Mutations in an antibody Fv directed at a ribonuclease P protein

The target was the ribonuclease P protein component from Chloroflexota: MERKKRLNRTTDIQRVRQKGKSFPHPLLVLIVLSGEDQPECQIGVIATKSIGGAVERNRAKRLIRVSVDEVINTIRPDVKALIIARKPIVQADVSEVSAALHLMIHKAKICI

The starting Fv, numbered sequentially along each chain, was: VH: QVQLVQSGAEVKKPGSSVKVSCKASGGTANVHDISWVRQAPGQGLEWMGWIDSLIDETNYAQKFQGRVIITADESSNTAYMELNSLKSEDTAVYYCAKPPSASDDKGGEGLRGAFDIWGQGTMVTVSS VL: DIVLTQTPLSLPVSLGDQASISCRSSQSLVDKFGDTLLHWYLQKPGQSPKLLIYKVSNRLSGVPDRFSGSGSGTDFTLKISRVEAEDLGVYFCSQPLENKAVTFGAGTKLELK

Here is the predicted structure of the unmutated complex.
Amino acid sequence: MERKKRLNRTTDIQRVRQKGKSFPHPLLVLIVLSGEDQPECQIGVIATKSIGGAVERNRAKRLIRVSVDEVINTIRPDVKALIIARKPIVQADVSEVSAALHLMIHKAKICI
Amino acid sequence: QVQLVQSGAEVKKPGSSVKVSCKASGGTANVHDISWVRQAPGQGLEWMGWIDSLIDETNYAQKFQGRVIITADESSNTAYMELNSLKSEDTAVYYCAKPPSASDDKGGEGLRGAFDIWGQGTMVTVSS
Amino acid sequence: DIVLTQTPLSLPVSLGDQASISCRSSQSLVDKFGDTLLHWYLQKPGQSPKLLIYKVSNRLSGVPDRFSGSGSGTDFTLKISRVEAEDLGVYFCSQPLENKAVTFGAGTKLELK
């Protein structure tokens, strides 16, 4: 995932968490905030200790980031989003995570 | 539609504990963001605390700090509120509540801390 | 904690009257992102509370347009343009300002004369 498309400022993450629309799926939750004045979309990935240890969290983040790379160019540039791993993701493969993300992006109506 | 269904009424003695459950069902229902609010008979609403289980955060009202424990079990889609060292003043209806989800098409912007979906309430009576 | 003071505590009305309920906060309810976090709930007898208005003036879907909210800073008002029987109950204002305890006003009972 390109560095310029990473949502990593603490205040931006807090704003998306507090003000964003939440789109839950069994494997992940997508939180979106539209109408942002920015040159390109910004996407953050979160995996907390609730899903497991460091190995599980790092794998979950990797699966999500790979899935985001497949669709990032279809996401409108005015979007800030967070993708939060849920515990069942530890048992998922990349195709399942990709399908989940495609479904949530469609429901959120954030495609170009 | 998302629904929150709570455990049944309880009668407790002073000094004991109570644990109320709150199960989320319907649609893509979850217990990721749950508050607990109580109401003594004939009185107003009192917020007890909140859990965000996605990010492992809890926050308790100072009045209940040290007596209340709020947890969530994502696998059973159930949140819990445990209140210890019960007194007669703890006699109340206990509610779980959550903000609307995006599966509500018109939920708009994020409404964290606005309680759109409420459980039916659990009467807890503390008497000697 | 942020104190919310509602007035009046009891509001007797006739059906068709306009009703006005005040909520005053002990401090500003504007969060660090510029939103004013003041919400209104109705609790009918024997029921759970229902959210009516969020962020001062925004009606939740399905709330009749006879309900309107206004105010800024620390002073807020809920108005009902023509009271109907289904509007009777207790109204609460609430604030969930970040990093503080959520608090409610004491309630205003809207009841028939």

All structures and binding outcomes here were predicted by computation, and none was measured.

1. The first variant changed heavy Ser101, which grazed target Ser22, to Ile. Computed binding was essentially unchanged, and the start remained the running best. The isoleucine found no lasting partner, and backbone hydrogen bonds to target Lys19 and Ser22 disappeared at little apparent cost.

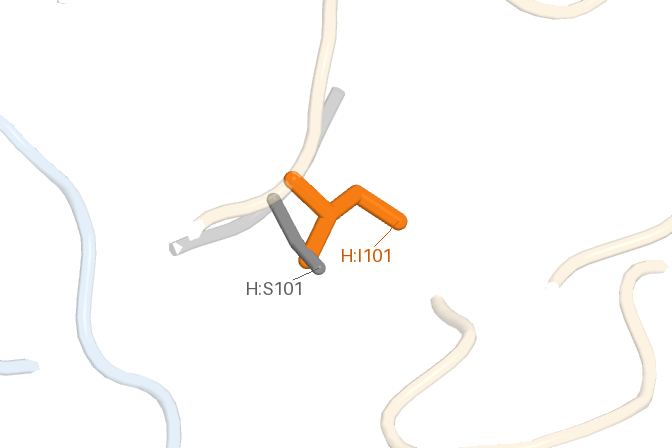
Heavy Ser101 to Ile, with the old side chain gray and the new one orange; target residues, blue in the close-ups, are too distant to appear here. Here and below, any dashes link polar atoms that lie close in one sampled model; a bond that most other predictions lack is treated as absent in the text.

2. Heavy Ser101 to Gln and Gly108 to Lys accompanied light Asp31 to Leu. The original heavy residues brushed target Ser22 and Lys21, respectively, while the aspartate formed a salt bridge with target Lys19. The predicted loss was large. No reliable binding pose emerged, but removing an acid and adding a base plausibly suited this basic surface poorly.

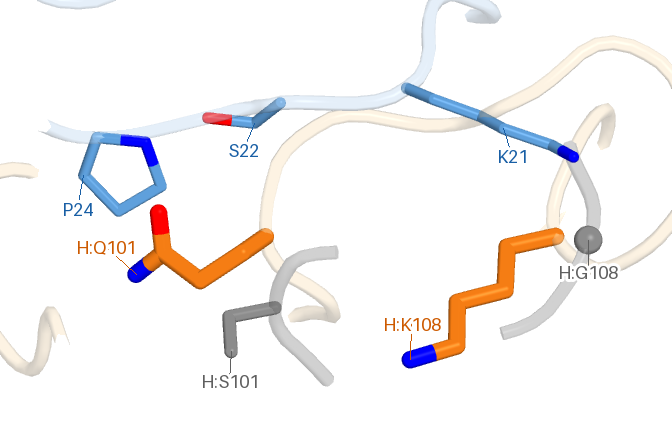
Heavy Ser101 to Gln and Gly108 to Lys, superimposed on the earlier pose beside target Lys21, Ser22 and Pro24.

3. Heavy Leu111, a CDR-H3 residue in marginal contact with target Gln18, was mutated to Glu. Computed binding went up, making this the running best. The glutamate formed a salt bridge with target Lys19, the likely source of the gain. Heavy Arg112 and light Phe33 also engaged target Gln18, although heavy Gly110 lost its backbone bond to target Lys19.

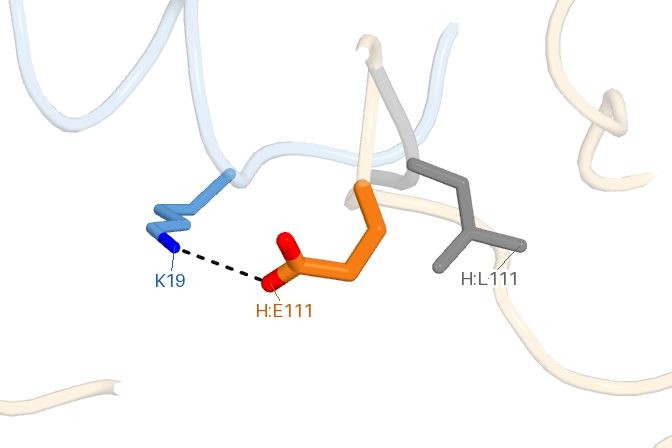
Heavy Leu111 to Glu, with target Lys19.

4. This variant combined heavy Thr28 to Ile, Leu54 to Phe and Glu109 to Asp. The threonine had skimmed target Pro24, the leucine had rested against target Val29 and Ile84, and the glutamate had paired with target Lys21. The predicted effect was negative. Both new hydrophobic residues made broader contacts, but the shorter acid lost its salt bridge, and hydrogen bonds to target Gln18 and Thr48 vanished. These polar losses may have outweighed the added packing.

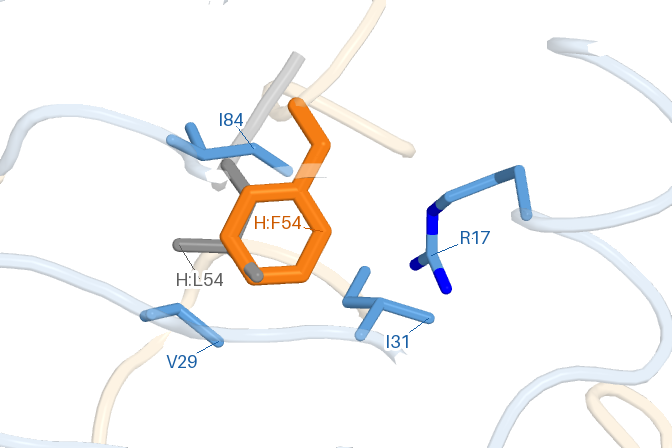
Heavy Leu54 to Phe, with target Arg17, Val29, Ile31 and Ile84.

5. Heavy Leu54 to Ser came with light Asp35 to Leu and Asn99 to Thr. The leucine had covered target Val29 and Ile84, the aspartate had paired with target Lys19, and the asparagine had just reached target Gln18. Computed binding fell sharply. The Fv could not be placed with confidence, perhaps because a hydrophobic contact and a salt bridge were removed together.

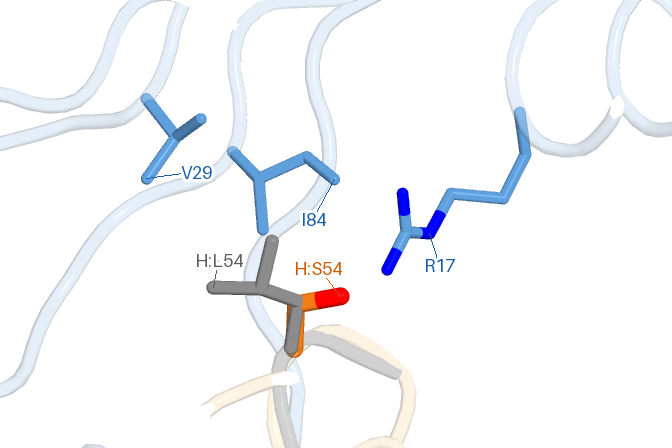
Heavy Leu54 to Ser, overlaid on the earlier pose with target Arg17, Val29 and Ile84.

6. Heavy Ile55 to Phe and Ala102 to Ser were combined with light Lys100 to Arg. The isoleucine, in CDR-H2, had loosely touched target Arg17, Thr48 and Ile84; the alanine had lain against target Lys21 and Phe23; the lysine had no stable partner. A predicted gain made this the running best. The phenylalanine settled against target Arg17, Ile46 and Ile84, while the other new residues made little or no contact. Heavy Glu57 formed a salt bridge with target Arg17, and heavy Arg112 turned to bond with the target backbone. Better filling by the ring was a plausible cause, though no mutation was isolated.

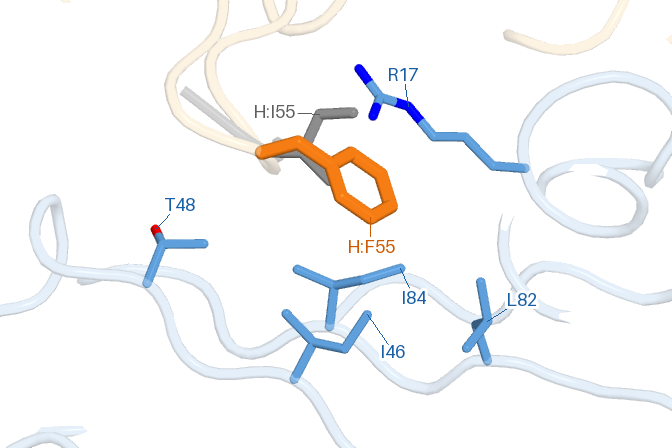
Heavy Ile55 to Phe, among target Arg17, Ile46, Thr48, Leu82 and Ile84.

7. The mutations were heavy Glu57 to Leu, Asp104 to Gly and Arg112 to Tyr. The glutamate had paired with target Arg17, the aspartate had lacked steady contact, and the arginine had bonded to the backbone of target Arg17 and Gly20 while leaning on Gln18. Computed binding went down. The tyrosine kept only the packing on target Gln18, and the salt bridges from heavy positions 57 and 111 were lost, probably costing more than new packing elsewhere returned.

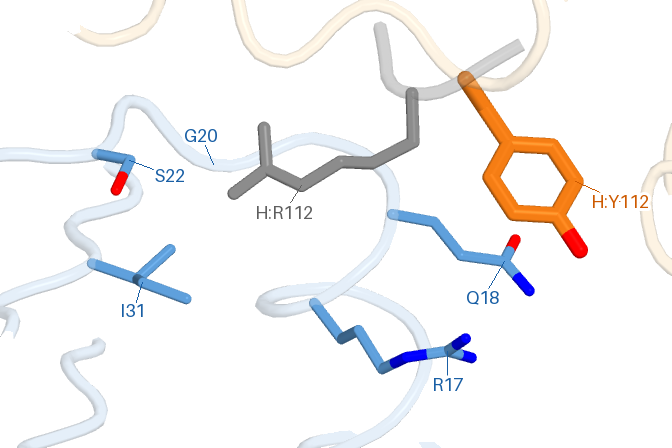
Heavy Arg112 to Tyr, near target Arg17, Gln18 and Gly20.

8. Heavy Phe55 to Leu and Ser103 to Trp joined light Phe33 to Tyr. The heavy phenylalanine had contacted target Arg17, Ile46 and Ile84, the light one target Gln14, Arg15 and Lys19, and the serine nothing consistently. The predicted effect was neutral, so the running best stood. The leucine lost target Ile84 and the tyrosine target Gln14, while the tryptophan reached target Phe23 and Lys107, possibly compensating.

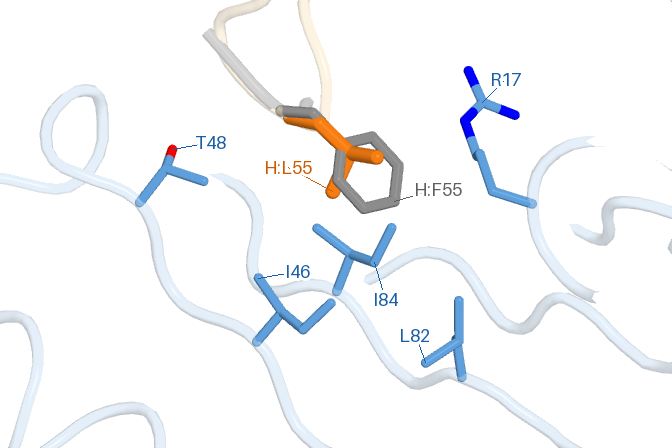
Heavy Phe55 to Leu, near target Arg17, Ile46 and Ile84.

9. This variant carried heavy Ser53 to Lys, Phe55 to Tyr and Ser102 to Gly. The serines had brushed target Ser50 and Ser22, respectively, and the ring had sat against target Arg17, Ile46 and Ile84. The result was a predicted loss. The tyrosine kept those partners, and although heavy Arg112 slipped off target Gln18, the contacts offered no clear explanation.

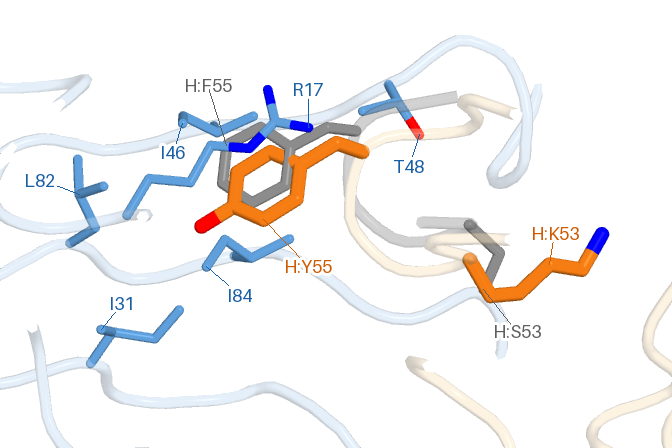
Heavy Phe55 to Tyr and Ser53 to Lys, with target Arg17, Ile46 and Ile84.

10. Heavy Thr28 to Ser and Asp33 to Tyr, both in CDR-H1, accompanied light Glu98 to Thr. The threonine had grazed target Pro24, and neither acid had a regular target partner. The predicted effect was positive, and the variant became the running best. The new residues added no contacts, and heavy Arg112 lost its bonds to the target backbone, so the interface did not account for the gain.

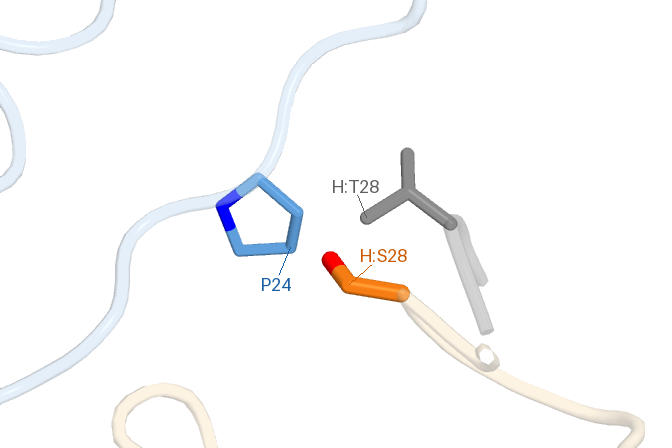
Heavy Thr28 to Ser, beside target Pro24.

11. Heavy Asp52 to Asn, Phe55 to Ile and Arg112 to Lys altered the surroundings of target Arg17. The aspartate had formed a salt bridge with it, the ring had covered it along with target Ile46 and Ile84, and the arginine had sat nearby against target Gln18. Computed binding dropped steeply. The asparagine held no contact, the isoleucine retained only target Ile84, and the lysine bonded to the backbone of target Gly20. Releasing target Arg17 probably contributed.

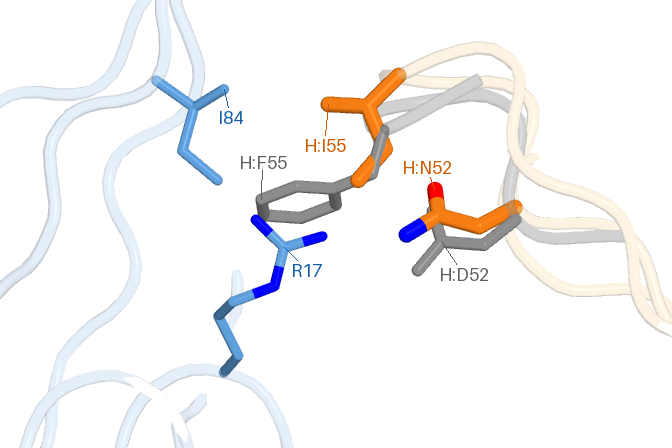
Heavy Phe55 to Ile and Asp52 to Asn, with the old binder superimposed on the new pose near target Arg17 and Ile84.

12. Heavy Leu54 to His, Asp56 to Phe and Gly110 to Asp were made together. The leucine had lain on target Val29 and Ile84, the aspartate had hydrogen-bonded to target Thr48 and the Ser50 backbone, and the glycine had skirted target Gln18 through Lys21. A large predicted loss followed. The histidine kept only target Val29, the phenylalanine merely rested on target Ser50, and the new aspartate met target Lys21. Lost hydrogen bonds and poorer hydrophobic contact were both possible causes.

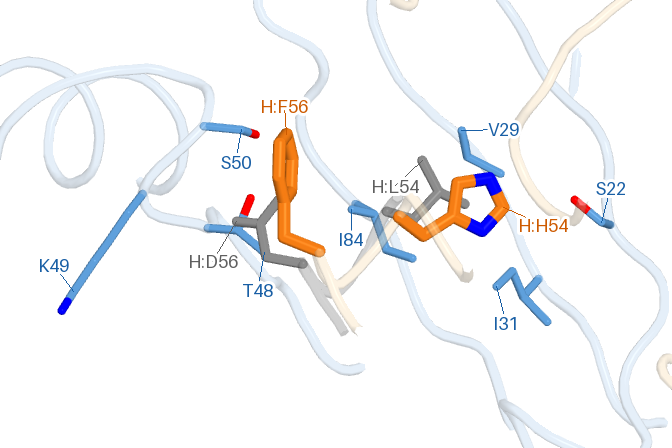
Heavy Leu54 to His and Asp56 to Phe, with target Val29, Thr48, Ser50 and Ile84.

13. The variant combined heavy Asn30 to Trp, Asp52 to Glu and Phe55 to Glu. The asparagine had brushed target Pro24, the aspartate had paired with target Arg17, and the ring had spanned target Arg17, Ile46 and Ile84. The predicted effect was strongly negative. The tryptophan gained packing and both new glutamates paired with target Arg17, but heavy Glu57 lost its own bridge. Extra charge apparently could not replace hydrophobic contact with the target isoleucines.

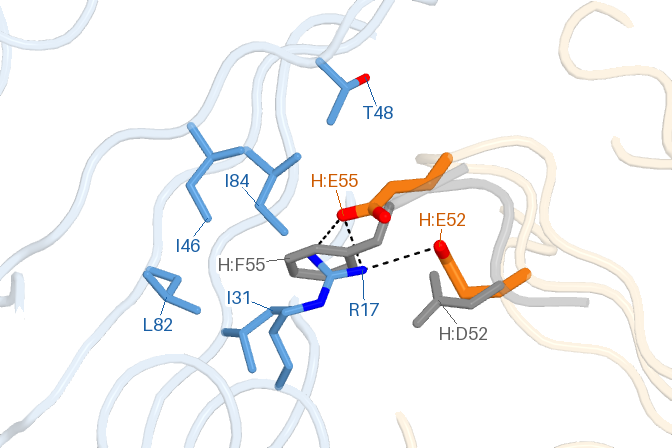
Heavy Phe55 to Glu and Asp52 to Glu, with target Arg17, Ile46, Thr48 and Ile84.

14. Heavy Leu54 to His was made alone, replacing the side chain on target Val29 and Ile84. Computed binding went far down, showing that this mutation from variant 12 was damaging by itself. The histidine touched the same partners, which suggested that its polarity or flat shape suited these aliphatic residues poorly.

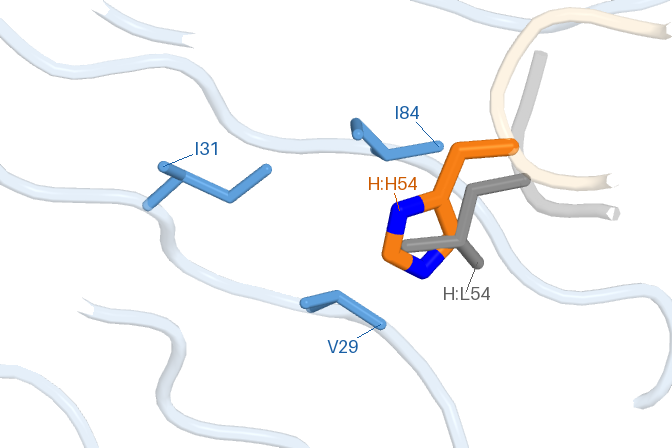
Heavy Leu54 to His, with target Val29, Ile31 and Ile84.

Variant 10 was the best overall, with a confidently modelled interface and a large predicted gain over the start. It carried heavy Thr28 to Ser, Asp33 to Tyr, Ile55 to Phe, Ala102 to Ser and Leu111 to Glu, with light Glu98 to Thr and Lys100 to Arg.

Its sequence was: VH: QVQLVQSGAEVKKPGSSVKVSCKASGGSANVHYISWVRQAPGQGLEWMGWIDSLFDETNYAQKFQGRVIITADESSNTAYMELNSLKSEDTAVYYCAKPPSSSDDKGGEGERGAFDIWGQGTMVTVSS VL: DIVLTQTPLSLPVSLGDQASISCRSSQSLVDKFGDTLLHWYLQKPGQSPKLLIYKVSNRLSGVPDRFSGSGSGTDFTLKISRVEAEDLGVYFCSQPLTNRAVTFGAGTKLELK

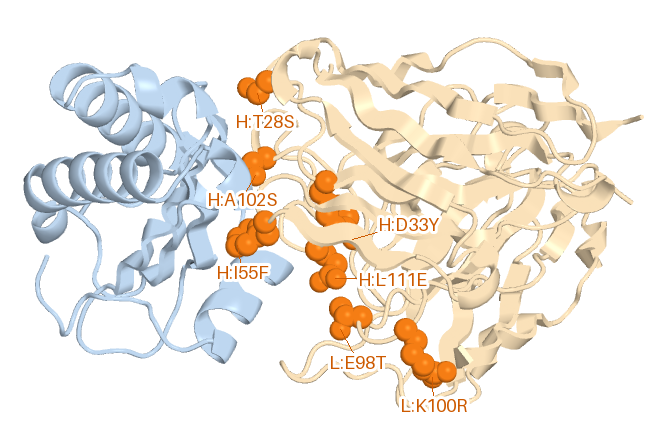
The final complex, with the target pale blue, the binder pale orange and side chains differing from the start as orange spheres.

The predictions favored a hydrophobic pair on the target's strands: leucine at heavy 54 against target Val29 and Ile84, and phenylalanine, or possibly leucine, at heavy 55 against target Arg17 and Ile46. They also favored acids within reach of basic partners, with heavy Asp52 and Glu57 at target Arg17, and heavy Glu111 and light Asp31 and Asp35 at target Lys19. Heavy Asp56 added hydrogen bonds, and heavy Glu74, never varied, paired with target Arg86. Predicted binding suffered in variants that made the hydrophobic pair more polar or removed engaged acids, and extra packing elsewhere did not rescue them. Of these preferences, only those for glutamate at heavy 111 and against histidine at heavy 54 rested on single mutations.